The target is a sequence from intraflagellar transport protein 81 homolog isoform X1 of Aculeata, the stinging wasps, ants and bees, and may represent just one domain. The site combines a helical surface with an extended strand near the C-terminal end of the chain.

Target sequence: MSENVKFIVTEINKLLGRNYSIIGFNILNTEDLLQILCSVLMKIQQQDSDTDIKLNSPEENSIYVLTALRILNYQSDVDPILFRQGLVRGEVEIIHPILKWLLMHIDTVQKRTYLSQFLVKVRYQSFFTT

The starting design is an 86-residue minibinder that presents its first strand and two helices to this site.

Starting sequence: NFYDIYLRPKKGRSIVEIIAKALSSPYSLSARRLGPNRYLVSLTADDGEFELEAIVEEEEESVESEEEGAERAMAVLAEYLRSFLQ

This is the structural model for those sequences.
């Protein structure tokens, strides 16, 4: 628990140029946590719009996160409905594992995101299109 | 049916941002045939703030009309985008 938070805070401070203490990070509210996750994802994609994140609703921010995680092939043991609800609500149990995964694999995640900027190929099985 | 979808983001936005915005904001689709199984589908935000080009290619060849194929290609892209919410 505390070891994971120390890692997350250390890497977030490096990536986003922030100066969170462990205590300061632990008292962040749920909306702030979701916004931080959005900022990490935007930084990985070399985007610079913190303004959009703060103006978006939690629902809009959660859609952004879901989209990014789908492209990055993030795997979760949590039921998809509960995962989406926890993401919108900014639940620590949903957000901290995502942050840890992104930051632990930052080099691979950055390469995959960079490659997706040019052309993305998806094999899709359509159901109910008729 | 299986489709290969090739996505190219436009207007300097990442594919993640464009898909997320398309799930949150109104947009229009148009399509034109590039070949028997291939359609270029253009997604344009109603406010002009984002664009996406997609090539939608059906794995099996079809003899349907250009209009029918274009409608199917647009529907497949819309279905794919909505799958991000599931």
């Amino acid at each position: 628990m505390s070891e994971n938070v120390k890692f997350i805070v250390t890497e977030i401070n490096k990536l986003l140029g922030r100066n969170y203490s462990i205590i300061g990070f632990n008292i962040l509210n749920t909306e702030d946590l979701l916004q931080i996750l959005c900022s990490v994802l935007m930084k990985i994609q070399q985007q610079d719009s913190d303004t959009d994140i703060k103006l978006n609703s939690p629902e809009e921010n959660s859609i952004y996160v879901l989209t990014a995680l789908r492209i990055l092939n993030y795997q979760s043991d949590v039921d998809p409905i509960l995962f989406r609800q926890g993401l919108v609500r900014g639940e620590v149990e949903i957000i901290h594992p995502i942050l840890k995964w992104l930051l632990m694999h930052i080099d691979t995640v950055q390469k995959r995101t960079y490659l997706s900027q040019f052309l993305v190929k998806v094999r899709y099985q359509s159901f109910f299109t008729t | 049916n299986f489709y290969d979808i090739y996505l190219r983001p436009k207007k300097g936005r990442s594919i993640v941002e464009i898909i997320a915005k398309a799930l949150s904001s109104p947009y229009s689709l148009s399509a034109r045939r590039l070949g028997p199984n291939r359609y270029l589908v253009s997604l344009t935000a109603d406010d002009g703030e984002f664009e996406l080009e997609a090539i939608v290619e059906e794995e099996e060849e079809s003899v349907e009309s250009e209009e029918e194929g274009a409608e199917r290609a647009m529907a497949v892209l819309a279905e794919y985008l909505r799958s991000f919410l599931q």

All structures and binding outcomes here are computational predictions, and none has been measured. Each candidate carries substitutions in the binder and is compared with the reference, the best design up to that point.

## Both ends of the chain

What does N1Q/F84L do to the starting design?

The candidate ranks lower and is set aside. In the reference, binder N1 forms a backbone hydrogen bond with target S126, and binder F84, in the second helix, rests against target T67 and R70. The candidate cannot be placed reliably on the target, so its contacts are unknown. Losing the broad aromatic ring may matter, but the two substitutions cannot be separated here.

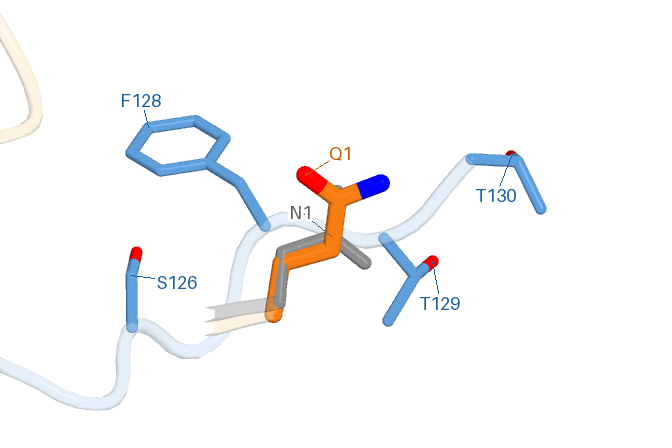
N1Q is shown near target S126, F128, T129 and T130, with the old side chain gray, the new one orange and target residues blue, as in all close-ups. In every panel, a dashed line is a polar contact in that particular model; a bond that most other predictions lack is treated as absent in the text.

## An acid in the first helix

How does E17D compare?

Predicted binding is about the same, and the reference stays. Binder E17 hydrogen-bonds to target Q47 but also lies near the like charge of target D52. The shorter aspartate keeps no lasting contact, so a lost bond and a relieved repulsion may cancel. Elsewhere, binder P9 reaches target Q117, while binder L85 leaves target I63.

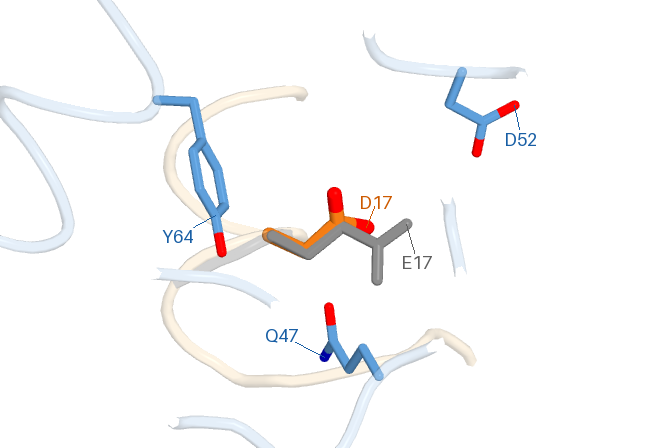
E17D is shown with target Q47, D52 and Y64.

## A basic residue in the first strand

What happens with R8K?

The candidate ranks about level with the reference and is not adopted. Arginine and lysine at this binder position both only graze target F118 and L119. The exchange preserves a long, positively charged side chain at a spot that appears to contribute little.

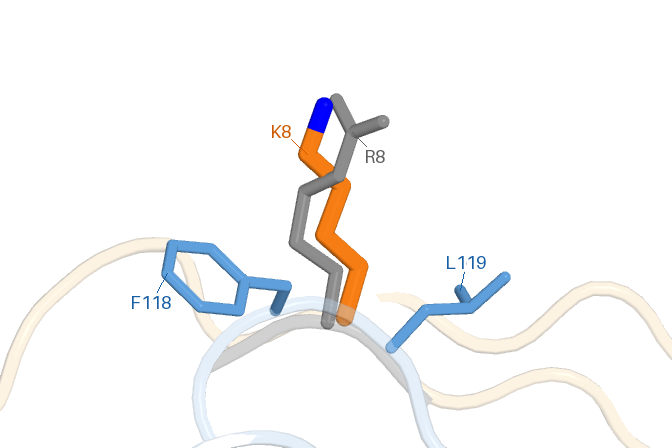
R8K is shown with target F118 and L119.

## The first residue

What is the effect of N1Y?

The modelled interaction is essentially unchanged, so the starting design remains the reference. Tyrosine makes the same backbone hydrogen bond to target S126 as asparagine does. That bond needs no particular side chain, and the added ring finds no partner of its own.

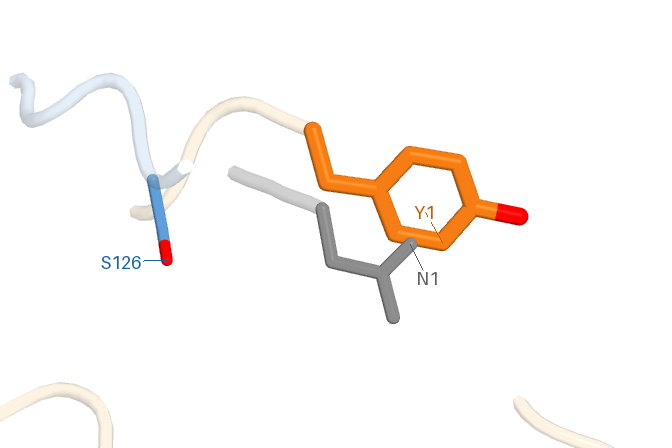
N1Y is shown with target S126.

## Leucine in the first strand

How does the binder respond to L7A?

It is predicted to bind more tightly, and this candidate becomes the reference. Binder position 7 keeps its backbone hydrogen bond to target V120, so the differences lie around it. Binder I5 now nestles against target V122, binder P9 against target F118 and binder I15 against target Q117, while binder Y6 loses target L119. The smaller side chain may let this region settle differently, though its own contacts do not explain the gain.

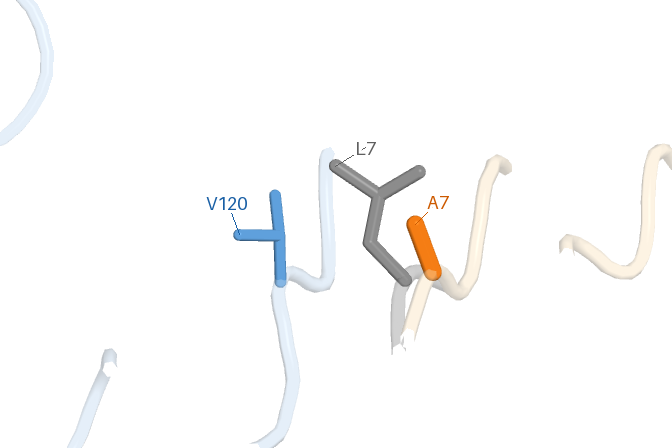
L7A is shown with target V120.

## Position 17 in a new setting

What does E17D do alongside A7?

The ranking hardly moves, and the substitution is left out. In this reference, binder E17 lies against target Q47 and Y64, whereas aspartate only brushes Y64. Contacts of binder I15 with target Q117 and of binder E79 with target F128 also disappear. The longer reach of glutamate seems to count for little.

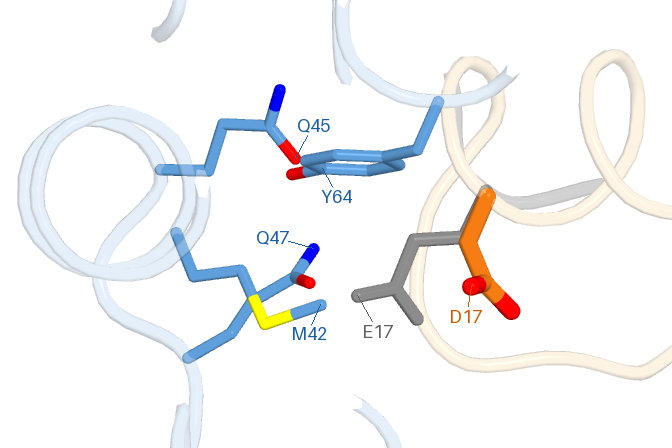
E17D is shown with target M42, Q45, Q47 and Y64.

## The middle of the strand

How does I5F fare?

The modelled interaction gets weaker, and I5 is retained. This binder isoleucine pairs through its backbone with target V122 and sets its side chain against V122 and Y124. With phenylalanine, no dependable bound arrangement emerges. A plausible inference is that the rigid ring is too bulky for a space that accepts an aliphatic side chain.

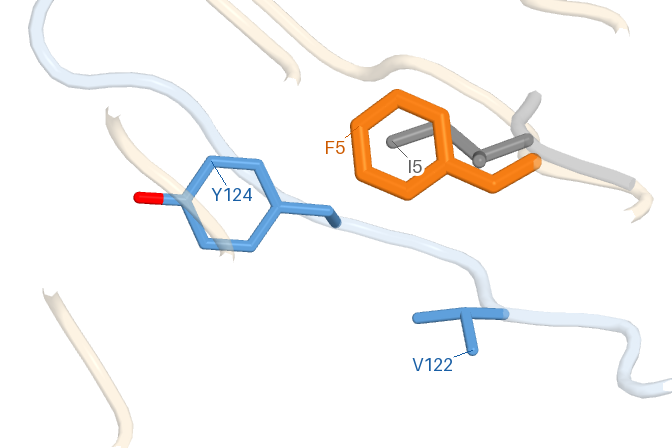
I5F is shown with target V122 and Y124.

## Near the binder's C-terminus

What follows from L85G?

The candidate is predicted to bind much more weakly and is dropped. Binder L85, at the end of the second helix, leans on target I63 and makes a backbone hydrogen bond to target R84. The glycine version has no trustworthy placement. Glycine removes the hydrophobic side chain and makes the backbone more flexible, either of which could loosen this end of the helix.

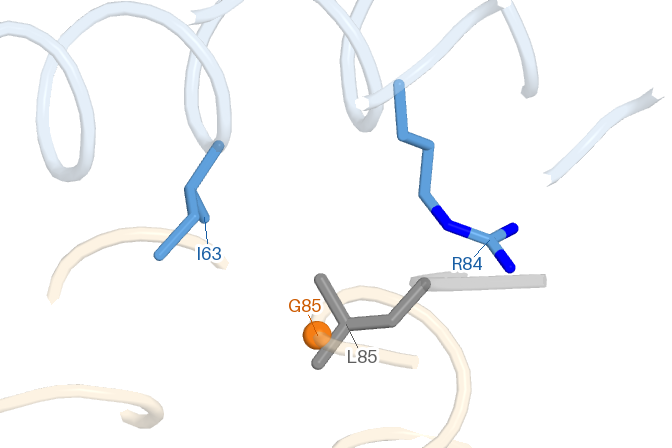
L85G is shown with target I63 and R84.

## Valine in the first helix

Where does V16I rank?

It ranks higher and joins A7 in the new reference. Binder V16 sits among target Q45, Y64, T67, A68 and I71, and isoleucine touches the same residues. Binder R13 also gains contact with target Q47. Isoleucine keeps the branched shape of valine while adding a carbon, so it probably fills this largely nonpolar hollow more completely.

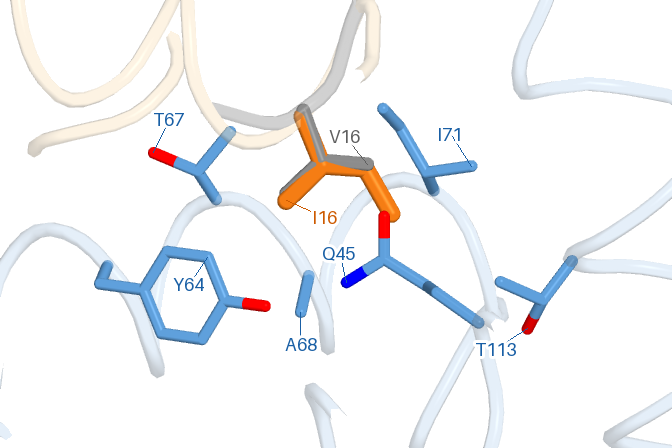
V16I is shown with target Q45, Y64, T67, A68, I71 and T113.

## Neighbours in the strand

What comes of D4N/I5M?

Predicted binding is weaker, so neither substitution is kept. Binder D4 only skims target V122 and R123 in this reference, as does asparagine. Methionine preserves the backbone bond to target V122 and the side-chain contacts with V122 and Y124. Farther away, binder I15 loses a backbone bond to target Q117, and binder E17 no longer sits close to target D52. The substituted residues' own contacts do not account for the decline.

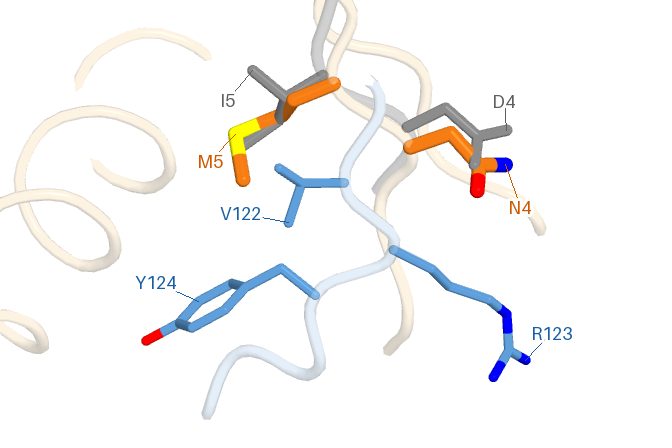
D4N/I5M is shown with target V122, R123 and Y124.

## Positions 5 and 7

And what of I5M/A7L?

The modelled interaction gets stronger, making this the reference, with M5, I16 and the original L7. Both substituted positions keep their backbone bonds, to target V122 and V120 respectively, and M5 still lies against V122 and Y124. Binder I15 trades its contacts with target Q117 for a backbone bond to target S116. Binder P9 gains target Q117 and binder A20 gains target T67, while binder I16 loses target Y64.

Neither substitution can take the credit alone. Since both removing and restoring L7 accompany gains, the preferred side chain there probably depends on its neighbours.

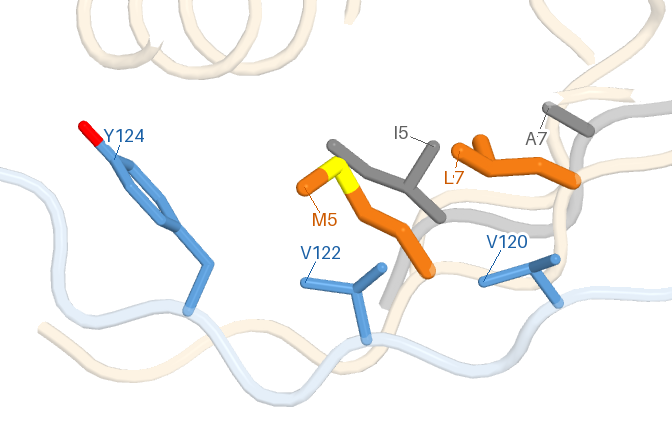
I5M/A7L is shown with target V120, V122 and Y124.

## Strand tip and first helix

What does the pair N1S/E17D do?

The candidate is predicted to bind more tightly, and both substitutions are carried forward. Binder S1 keeps the backbone bond to target S126 and adds hydrogen bonds to the backbone of target F128, from both its main chain and its hydroxyl. Binder position 17 stays peripheral, going from a faint touch on target Q47 to faint touches on Q45, Q47 and Y64. Binder S14 gains a hydrogen bond to target Q45.

The extended bonding at the strand tip is a plausible cause, as E17D alone made little difference earlier, but N1S is not tested by itself.

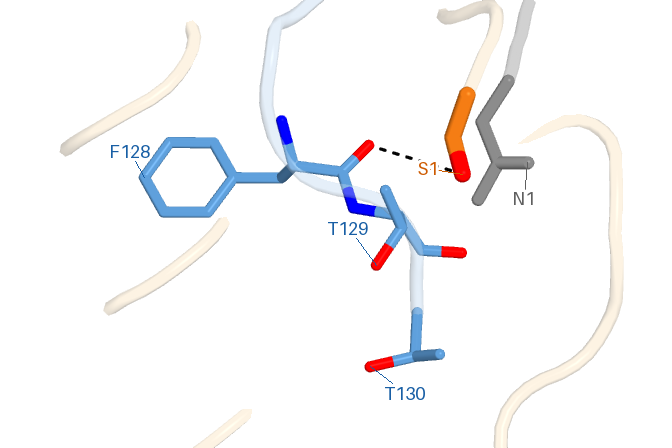
N1S is shown with target F128, T129 and T130.

## A strand charge and a loop serine

How does D4N/S62I compare with this reference?

The two rank about equally, and the reference stands. Binder D4 here forms a salt bridge with target R123, while neutral asparagine has only glancing contact with target K121, V122 and R123. In a binder loop, S62 has no stable partner and isoleucine just reaches target T130. The salt bridge appears dispensable, unless the second substitution offsets its loss.

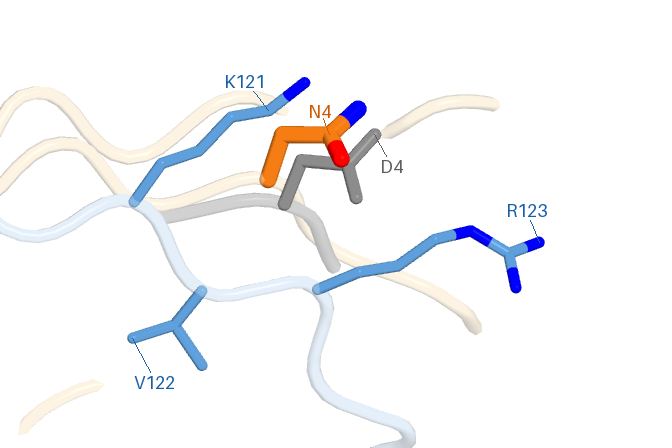
D4N is shown with target K121, V122 and R123.

## In and before the first helix

What is the result of S14L/A20S?

The candidate ranks far lower and is discarded. Binder S14, just before the helix, hydrogen-bonds to target Q45 and fits against target S116 and Q117. Binder A20 faces target Y64 and T67. The altered binder cannot be positioned with any certainty. Leucine removes a hydroxyl and adds bulk, while serine brings polarity to a close nonpolar contact, so either or both could be responsible.

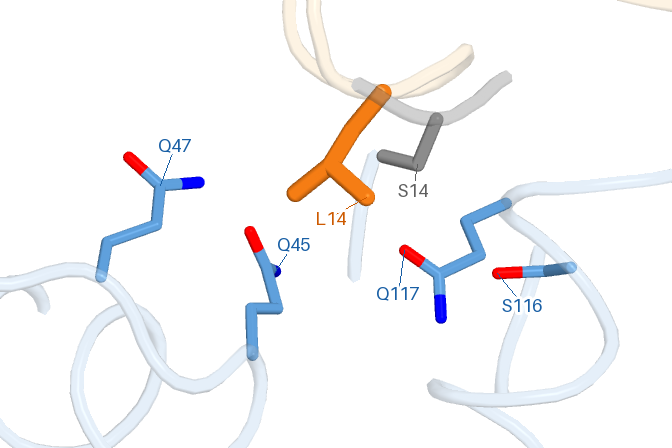
S14L is shown with target Q45, Q47, S116 and Q117.

## Along the target's tail

How does F2Y/E79V turn out?

It is predicted to bind more weakly and is not kept. Tyrosine retains the contacts of binder F2 with target R123 and Q125 and adds a hydrogen bond to Q125. Binder E79, in the second helix, hydrogen-bonds to target Y124, S126 and the backbone of F127. Valine cannot make these bonds and merely rests against target Y124 and F128. Losing that polar network is the likelier cause, although the pair is only tested together.

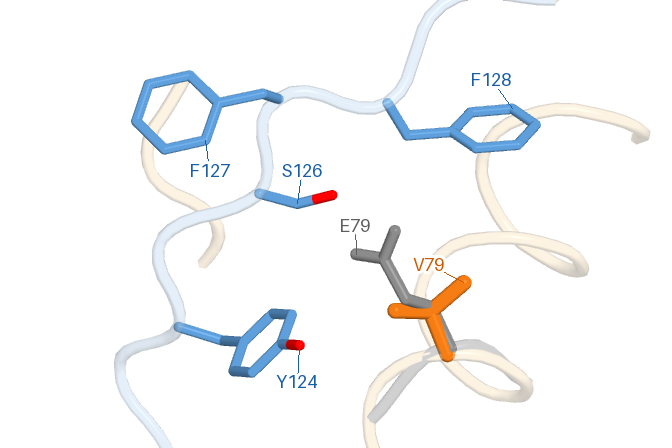
E79V is shown with target Y124, S126, F127 and F128.

## A loop arginine and a helix alanine

What changes with R13F/A75V?

The modelled interaction gets much weaker, and the reference is unchanged. Binder R13 lies along target Q47, whereas phenylalanine only grazes target Q117. Binder A75 touches target F128, but the larger valine holds no consistent contact.

Binder S1, Y3 and I15 find new partners in target T130, T129 and I71 respectively, while binder P9, S14 and A20 lose target F118, Q117 and T67. This suggests a broader shift in fit that cannot be assigned to either substitution.

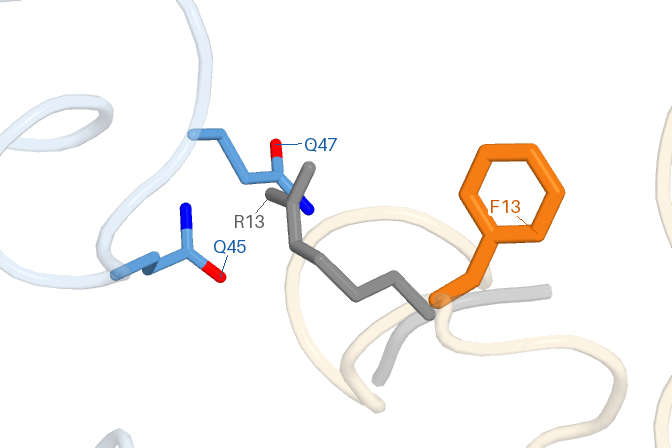
R13F is shown with target Q45 and Q47.

## Hydrophobic residues on both helices

How does L23V/F84L rank?

It ranks far lower and is rejected. Valine at binder position 23 still touches target I63, as leucine does. Binder F84 spans target T67, R70 and I71, but leucine reaches only R70. Binder E79 also loses its bond to the backbone of target F127, while binder D4 gains contact with target K121. Both candidates containing F84L rank lower, which hints that the ring matters, though neither isolates it.

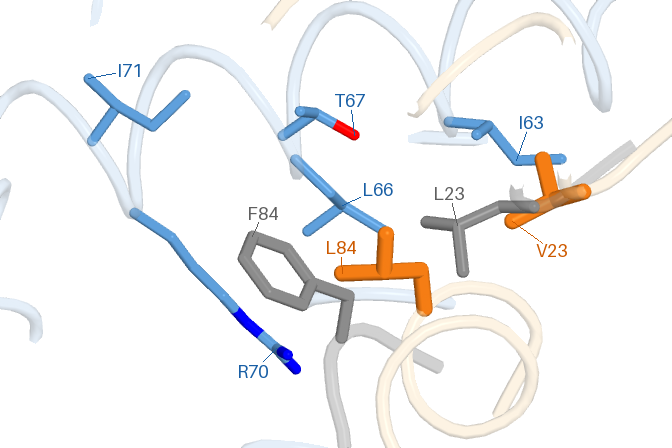
L23V/F84L is shown with target I63, L66, T67, R70 and I71.

## What the target favors

The best design overall is the starting binder with N1S/I5M/V16I/E17D. It ranks far higher than the start, and its interface is predicted with confidence.

Final sequence: SFYDMYLRPKKGRSIIDIIAKALSSPYSLSARRLGPNRYLVSLTADDGEFELEAIVEEEEESVESEEEGAERAMAVLAEYLRSFLQ

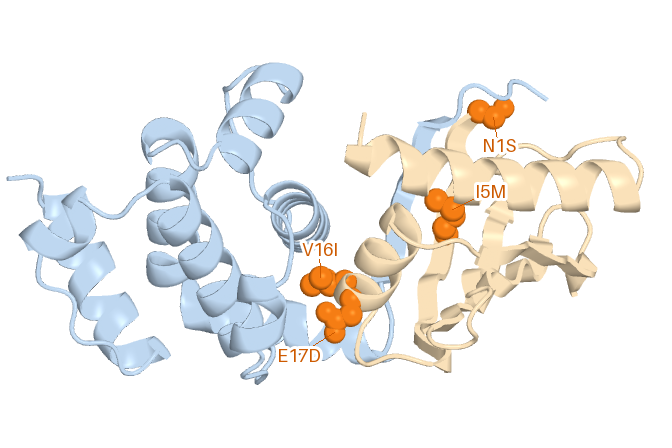
The final complex is shown with the target pale blue, the binder pale orange and the side chains that differ from the start as orange spheres.

The predictions favor a binder strand that pairs backbone to backbone with target V120, V122, Y124 and S126, with serine at binder position 1 extending the bonding to target F128. Binder position 5 suits methionine or isoleucine, while position 7 accepts leucine or alanine depending on context.

On the target's helical surface, the clearest preference is for isoleucine at binder position 16, beside target A68 and I71. The models also support keeping binder A20 small and nonpolar, L23 hydrophobic against target I63, F84 aromatic across target T67, R70 and I71, and leucine at binder position 85. Among polar contacts, they favor binder S14 next to target Q45 and binder E79 bonding to target Y124, S126 and F127. Binder positions 8 and 17 tolerate conservative exchanges.

The predictions argue most directly against phenylalanine at binder position 5 and glycine at 85. Evidence from pairs also discourages making binder R13, S14 or E79 hydrophobic, enlarging A75, making A20 polar, or shrinking L23 and F84, although the individual costs remain unresolved.